An isoleucine on a short helix juts out from the middle of this site, among other hydrophobic side chains and with acidic residues around the edge. The target is a polymerase nucleotidyl transferase domain-containing protein from Alphaproteobacteria, possibly just one domain of it, and the binder is a nanobody. All structures and binding effects here are inferred by computation, not observed in experiments.

Target sequence: MTSRLAPVLDELRRAAPDLQRRGIVHAGVFGSVARGDERPDSDIDIVIEYDVERIGDILDLVTVADAIGGMVRRRLPGSRVDVADACMLRPPVRAAVQRDAVYAF

Starting nanobody, numbered sequentially rather than by an antibody scheme: EVQLVESGGGLVQTGGSLRLSCTASGSLSSFSAMGWYRQVPGTQYELVAGIFVNGYTNYEDSVKGRFTISRDNAKNTLYLQMNSLKPEDTGMYYCAGVRIPGAKESWGQGTQVTVSS

Backbone model:
């Protein structure tokens, strides 16, 4: 089974200049895809870190998060993509991200 | 679905104060950010004040120093304290919250603020 990690990282890296202009400081993959133990129906879990001072209008945060999900789904059609706010992670999930996340930038 | 209900609007004279409240049917901590928007008659919505889950706040330039956004997570309520009100502040004020998982927005139905000369 071919890992989905590399295609997702490639997509995020290609988009990094635009995402960074829109306030995204770091974007990475975590969960089973990052660990290399995903199943075909596993979600693609993406974590984002953003600079609140660069976001401006709070609706722009929703727009950029939706764009991240959309670009990954276009690269890997049929995949379920979850975008998570690094500031909102429950402690066990935050610990897993700290251990396992693979950042595109 | 988290519902947002605004209150506290009304008619006030120039120089007066109002405190808007926005009560959520669920936890405010479920939002990455929340804010107050206003629509002045004949214009588009504009962000008045926002607050992020980490506590960072931002304000539209015309309200800086006069308005204060705050939240009380125990009461699931977002506030906007509006001081030194001007006729230009007249409009419908909406509470909004944004969640990143699912890229979702929640909006209240609005509360009218009218500032008379």
């Amino acid at each position: 089974m071919t890992s989905r990690l590399a295609p997702v990282l490639d997509e995020l890296r290609r988009a990094a200049p635009d995402l960074q202009r829109r306030g995204i400081v770091h974007a990475g993959v975590f969960g089973s895809v990052a660990r290399g133990d995903e199943r075909p129906d596993s979600d693609i879990d993406i974590v984002i870190e953003y600079d609140v001072e660069r976001i401006g209008d709070i609706l722009d945060l929703v727009t950029v998060a939706d764009a991240i999900g959309g670009m990954v789904r276009r690269r890997l059609p049929g995949s379920r993509v979850d975008v998570a706010d690094a500031c909102m992670l429950r402690p066990p999930v935050r610990a897993a991200v700290q251990r396992d996340a693979v950042y595109a930038f | 679905e988290v519902q947002l209900v605004e209150s506290g609007g009304g008619l006030v004279q120039t120089g007066g104060s109002l405190r808007l409240s926005c009560t959520a049917s669920g936890s405010l901590s479920s939002f990455s950010a929340m804010g107050w928007y206003r629509q002045v008659p004949g214009t588009q919505y504009e962000l008045v004040a926002g607050i992020f889950v980490n506590g960072y706040t931002n304000y539209e330039d015309s309200v800086k120093g006069r308005f204060t956004i705050s939240r009380d997570n125990a009461k699931n309520t977002l506030y906007l304290q509006m001081n030194s009100l001007k006729p230009e502040d007249t409009g419908m004020y909406y509470c909004a919250g944004v969640r990143i998982p699912g890229a979702k927005e929640s909006w209240g139905q609005g509360t009218q603020v009218t500032v008379s000369s």

That isoleucine is the target's I58, and the binder's A33, Y37, F52 and V98 gather around it. Binder I100 reaches across target L61 and A65 to the strand carrying V83, A84 and D85, while binder S32 hydrogen-bonds to D85. Substitutions are always in the binder, and each round is compared with the baseline, the best design so far.

Round 1 tries S32N and K104R, and predicted binding is essentially unchanged. In CDR1, N32 keeps serine's hydrogen bond to target D85 and adds packing against target L61 and M88. In CDR3, arginine only grazes target V62, as lysine did. The extra contact brings no clear benefit, and the starting design remains the baseline.

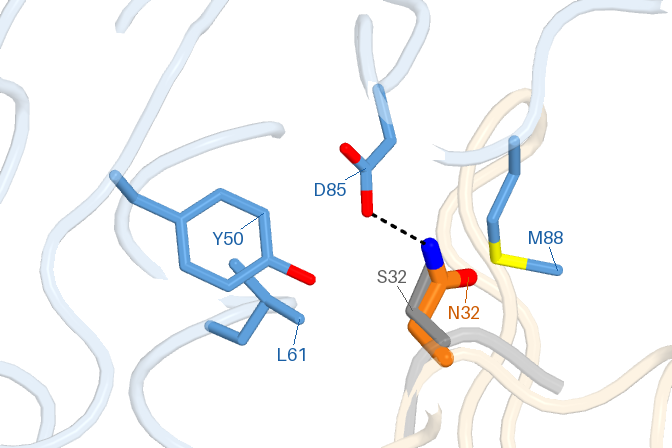
S32N beside target Y50, L61, D85 and M88, with the old side chain in gray, the new one in orange and target residues in blue. In every panel, a dashed line is a polar contact in that particular model; a bond that most other predictions lack is treated as absent in the text.

With G50F and K104M in round 2, computed binding goes down sharply. G50 in CDR2 lies just within reach of target I58, and K104 is peripheral. The variant has no reliable bound structure. A phenyl ring replacing glycine may crowd I58, but the two substitutions cannot be separated. Neither is kept.

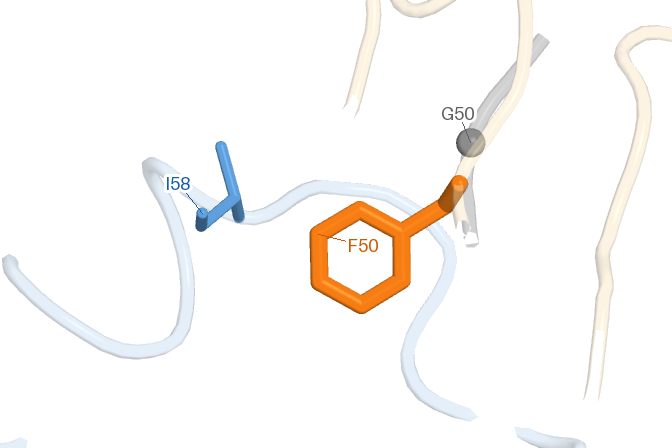
G50F next to target I58.

Round 3 combines S32N, V53H and K104T, which outperform the baseline in silico. N32 again hydrogen-bonds to target D85 and touches M88. In CDR2, H53 takes over valine's contact with M88, offering a flat ring to the flexible methionine, while T104 stays marginal. Binder I100 trades target V83 for I48. Since S32N made little difference alongside K104R, the other substitutions may matter more, though none is isolated. All three carry forward.

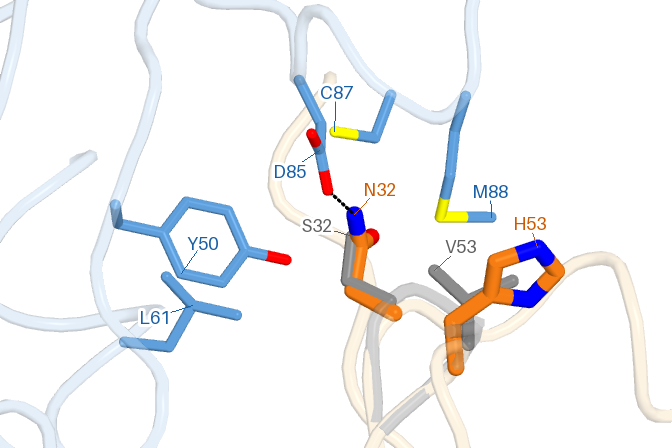
S32N and V53H with target Y50, L61, D85, C87 and M88.

S29G and S30L, in round 4, leave computed binding about level. These CDR1 positions only skim target M88, before and after. Neither removing a side chain nor adding a greasy one creates a real contact, so the serines stay.

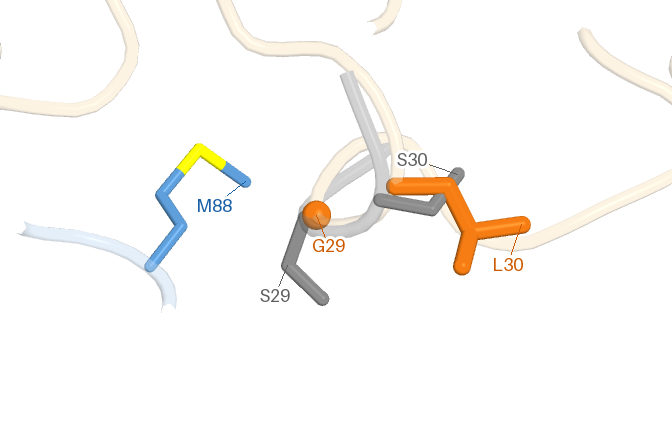
S29G and S30L near target M88.

Predicted binding is stronger in round 5, with Y56H and E105A. The smaller H56 ring in CDR2 still lies against target V52 and E53. In CDR3, A105 largely gives up glutamate's contact with target L59, but removing a negative charge may suit this acidic site. Elsewhere, binder F52 gains target L61, binder I100 gains target Y50, and binder N58 adds a hydrogen bond to the backbone of target I55. This suggests a closer overall fit, and the pair joins the baseline.

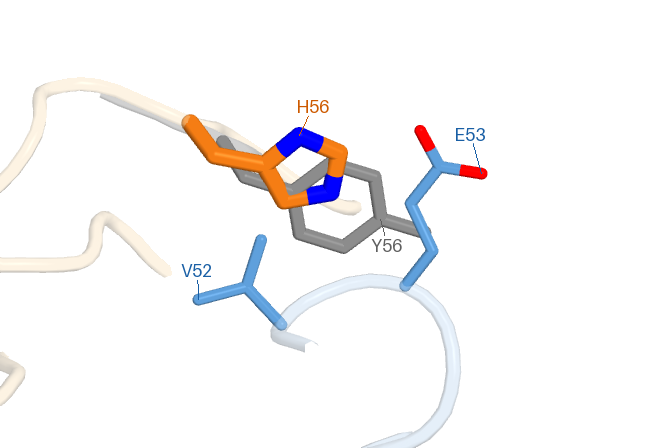
Y56H against target V52 and E53.

Round 6 brings F52L, V98M and I100S, which are predicted to destabilize the complex severely. In the baseline, F52 covers target Y50, V52, I55, I58 and L61, V98 sits against the helix from I58 to V62, and I100 reaches the strands. No dependable pose emerges for the variant. Losing an aromatic ring, a compact branched side chain and a hydrophobic anchor together plausibly undoes the core. The baseline stands.

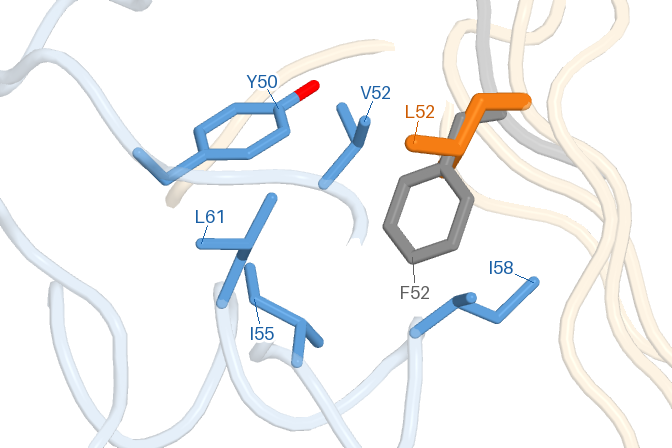
F52L among target Y50, V52, I55, I58 and L61.

In round 7, N32Y, V98I and I100K underperform in silico. I98 preserves valine's contacts. Y32 spreads over target V52, L61, D85 and M88 but loses the D85 hydrogen bond. K100 leaves isoleucine's niche and touches only target M88, as might be expected of a charge placed among hydrophobic groups. Binder P101 moves onto target Y50, L61 and D85, while binder F52 loses Y50 and L61, and H53 loses M88. The rearrangement apparently fails to make up for these losses, and the set is dropped.

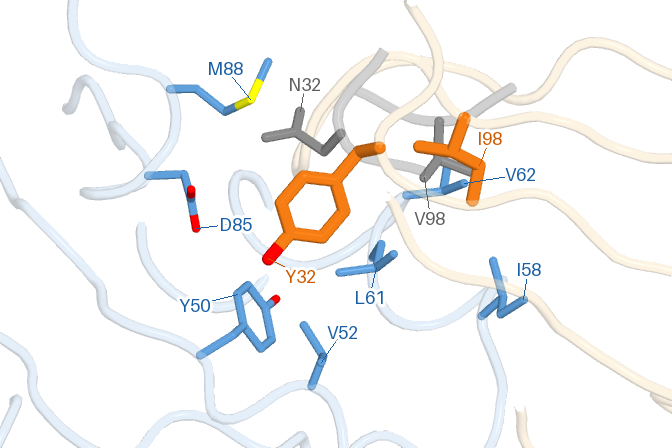
V98I and N32Y with target Y50, V52, I58, L61, V62, D85 and M88.

A33M and R99K make up round 8, and predicted binding is much weaker. A33 in CDR1 rests directly on target I58, whereas R99 in CDR3 hardly reaches target V62. The variant cannot be placed with confidence. Because R99K is conservative and peripheral, a methionine too long for alanine's space is the likelier cause. Both are discarded.

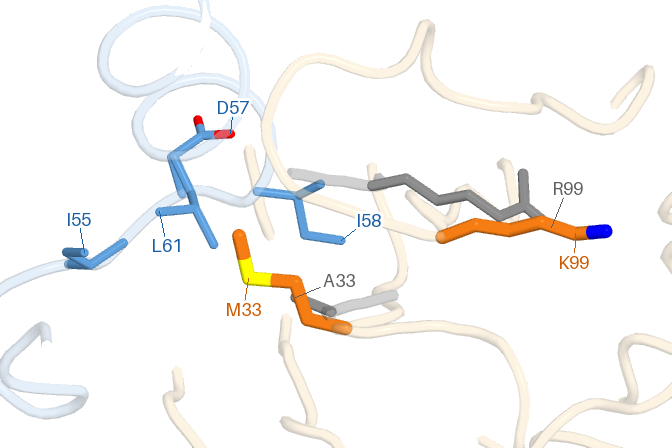
A33M and R99K with target I55, D57, I58 and L61.

Computed binding drops steeply in round 9, with F31D, N32Y and F52Y. F31 had only brushed target M88, and now neither D31 nor Y32 holds a stable contact, so the bond to target D85 is gone. Y52 keeps most of phenylalanine's partners but loses target I55. Binder N58 also loses its bond to I55, and binder I100 slips off target I48 and Y50. An added acid near an acidic target and a hydroxyl in a hydrophobic patch could both contribute. Nothing carries forward.

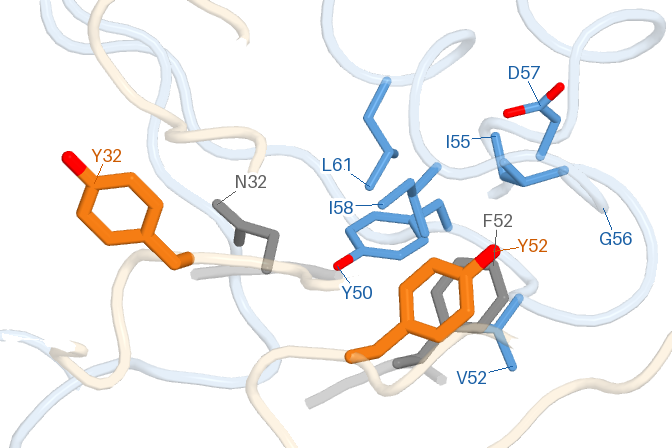
F52Y and N32Y with target Y50, V52, I55, I58 and L61.

Round 10 tests A33Y, M34W and T104L, which underperform badly in silico. A33 contacts target I58, M34 borders it, and T104 is at the fringe near target V62. There is no trustworthy complex to inspect. As in round 8, enlarging position 33 may cause a clash, and tryptophan at the usually inward-facing position 34 could disturb the nanobody itself. The baseline is unchanged.

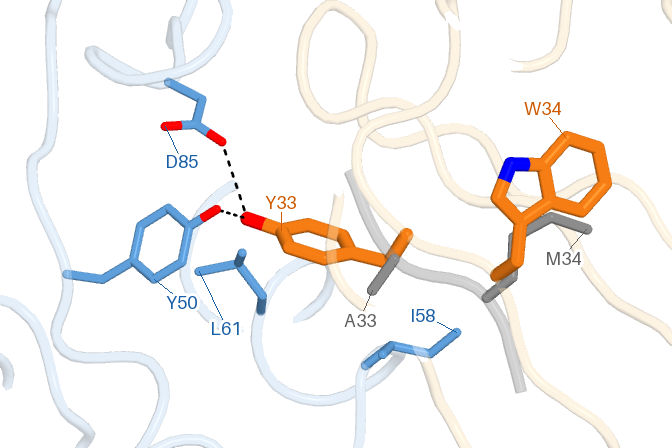
A33Y and M34W near target Y50, I58, L61 and D85.

N58I, R99Y and P101S, in round 11, are predicted to stabilize the complex. In CDR2, the binder's new I58 exchanges asparagine's hydrogen bonds to the backbone of target I55 and G56 for packing on G56. Glycine leaves its backbone exposed, so a nonpolar side chain can lie against it. Y99 and S101 in CDR3 remain only loosely in touch with target V62 and V83, respectively. The contacts do not clearly explain the gain, and all three enter the baseline together.

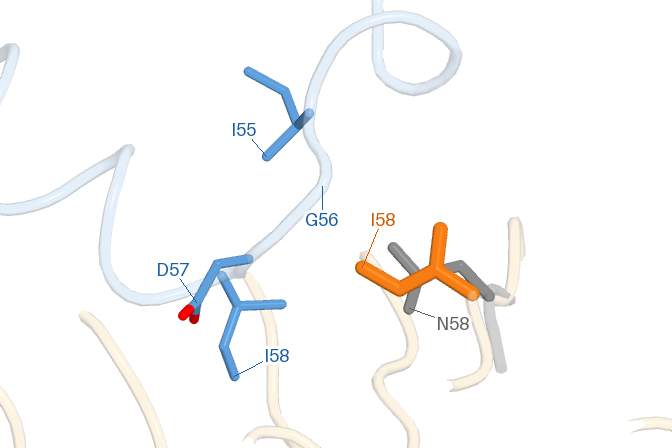
N58I beside target I55, G56, D57 and I58.

For S30Q, G35E and I100T in round 12, predicted binding is far weaker. S30 is marginal, G35 in CDR1 lies close to target I58, and I100 fills the space among target I48, Y50, L61, V83 and D85. The variant finds no convincing pose. Glutamate may force bulk and charge against I58, while threonine offers less hydrophobic surface than isoleucine. None is retained.

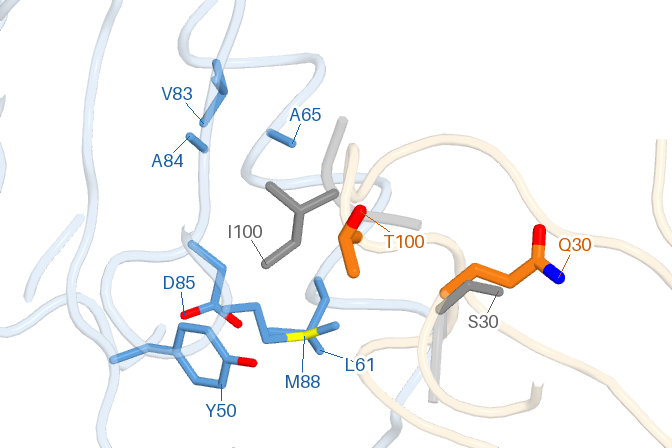
I100T and S30Q, laid onto the earlier design's pose, with target Y50, L61, V83, D85 and M88.

Round 13 makes N32Y, M34L and H53Y, and computed binding goes down. Y32 touches target Y50, V52, L61, D85 and M88, again without hydrogen-bonding to D85. Y53 adds target C87 to M88, L34 stays on the margin of target I58, and binder H56 picks up target E53. More contact is not necessarily better, and the lost hydrogen bond is a plausible cost, though not an isolated one. The baseline holds.

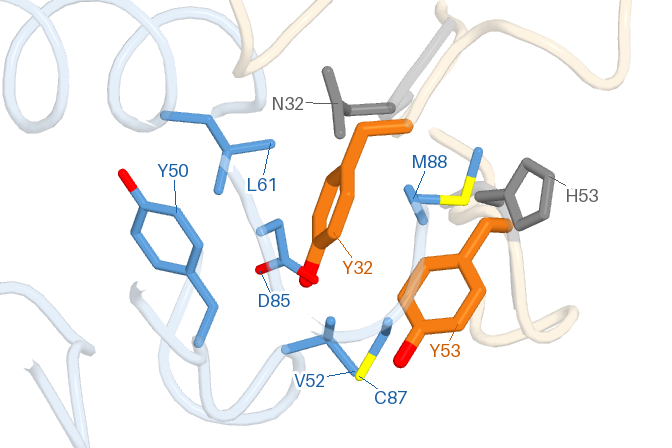
N32Y and H53Y with target Y50, V52, L61, D85, C87 and M88.

M34I, I58V and I100H, in round 14, are predicted to destabilize the complex greatly. I34 is as peripheral as methionine was, and binder V58 still rests on target G56. H100, however, abandons target I48, Y50, L61, V83 and D85 for M88, much as lysine did. That points to position 100 as the main problem, and the set is not kept.

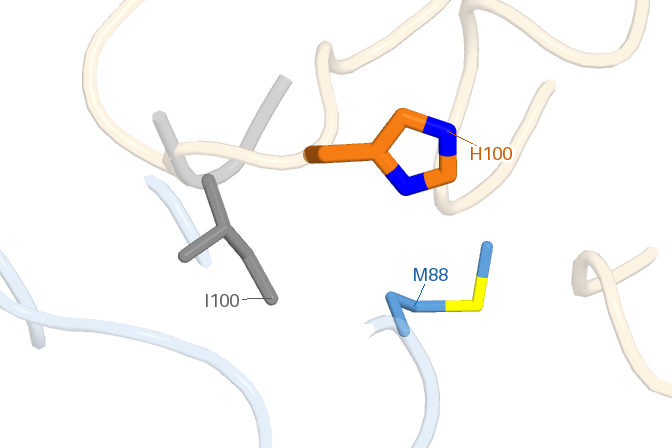
I100H near target M88, with the old binder laid onto the new pose.

With N54Y and I58Y in round 15, predicted binding is weaker. Position 54 in CDR2 shifts from grazing target V52 to grazing Y50. Binder Y58 keeps only a faint contact with target G56, suggesting that the ring fits this loop less well than isoleucine. The framework gains packing, Y37 on target D57 and L47 on target I58, but the baseline stays ahead.

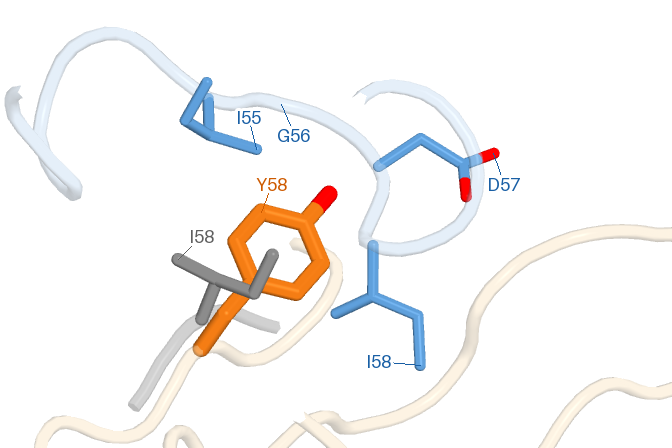
I58Y beside target I55, G56, D57 and I58.

Round 16 introduces S29L and G35Y, and computed binding falls heavily. S29 lies at the edge near target M88, and G35 next to target I58. No credible bound arrangement results. Position 29 tolerated a different substitution earlier, whereas both designs that enlarge G35 fail, so crowding at 35 is the more likely explanation. Neither is adopted.

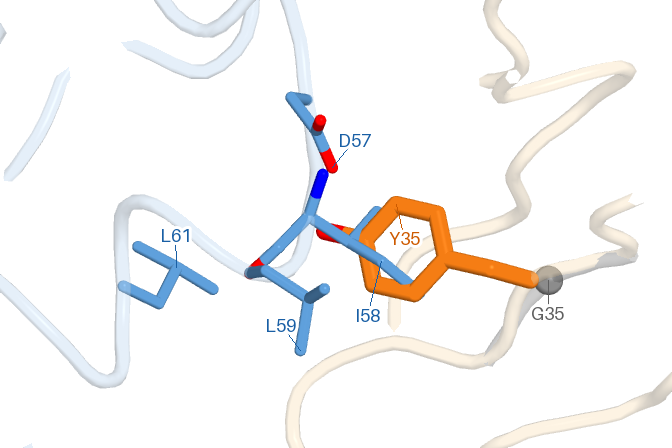
G35Y, laid onto the earlier design's pose, with target D57, I58, L59 and L61.

The best design is therefore the one from round 11, carrying S32N, V53H, Y56H, N58I, R99Y, P101S, K104T and E105A. Its predicted binding is much stronger than the starting design's, and its interface is modelled with confidence.

Final sequence: EVQLVESGGGLVQTGGSLRLSCTASGSLSSFNAMGWYRQVPGTQYELVAGIFHNGHTIYEDSVKGRFTISRDNAKNTLYLQMNSLKPEDTGMYYCAGVYISGATASWGQGTQVTVSS

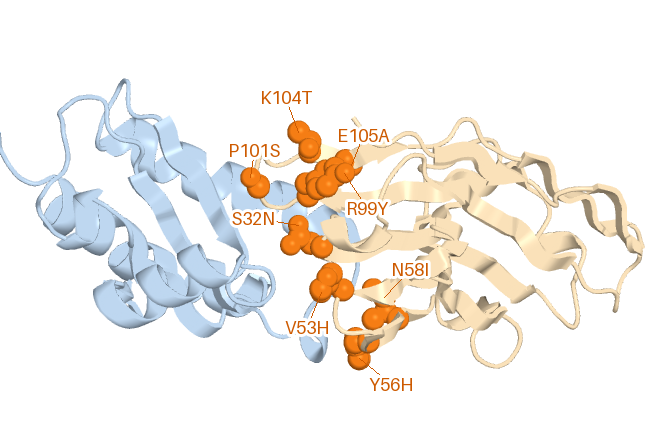
The whole final complex, with the target in pale blue, the binder in pale orange and side chains that differ from the start as orange spheres.

For this target, the predictions favor a snug hydrophobic core. Binder F52 supplies a nonpolar ring over target Y50, V52, I55, I58 and L61. V98 sets a compact branched side chain against the helix, and I100 fits between target L61 and the strands. The framework completes the surface: binder Y37 hydrogen-bonds to target D57 and the L59 backbone, L47 meets D57, and W107 covers L59.

Around that core, the predictions favor a small hydrogen-bonding residue at binder position 32 for target D85, histidines at 53 and 56 against target M88 and V52, and isoleucine at 58 on target G56. These preferences come from combined substitutions, so individual credit is uncertain. What they argue against most consistently is bulk at binder A33, G35 and probably G50, which appear to leave room for target I58, along with tyrosine at 32 and polar or charged replacements for I100.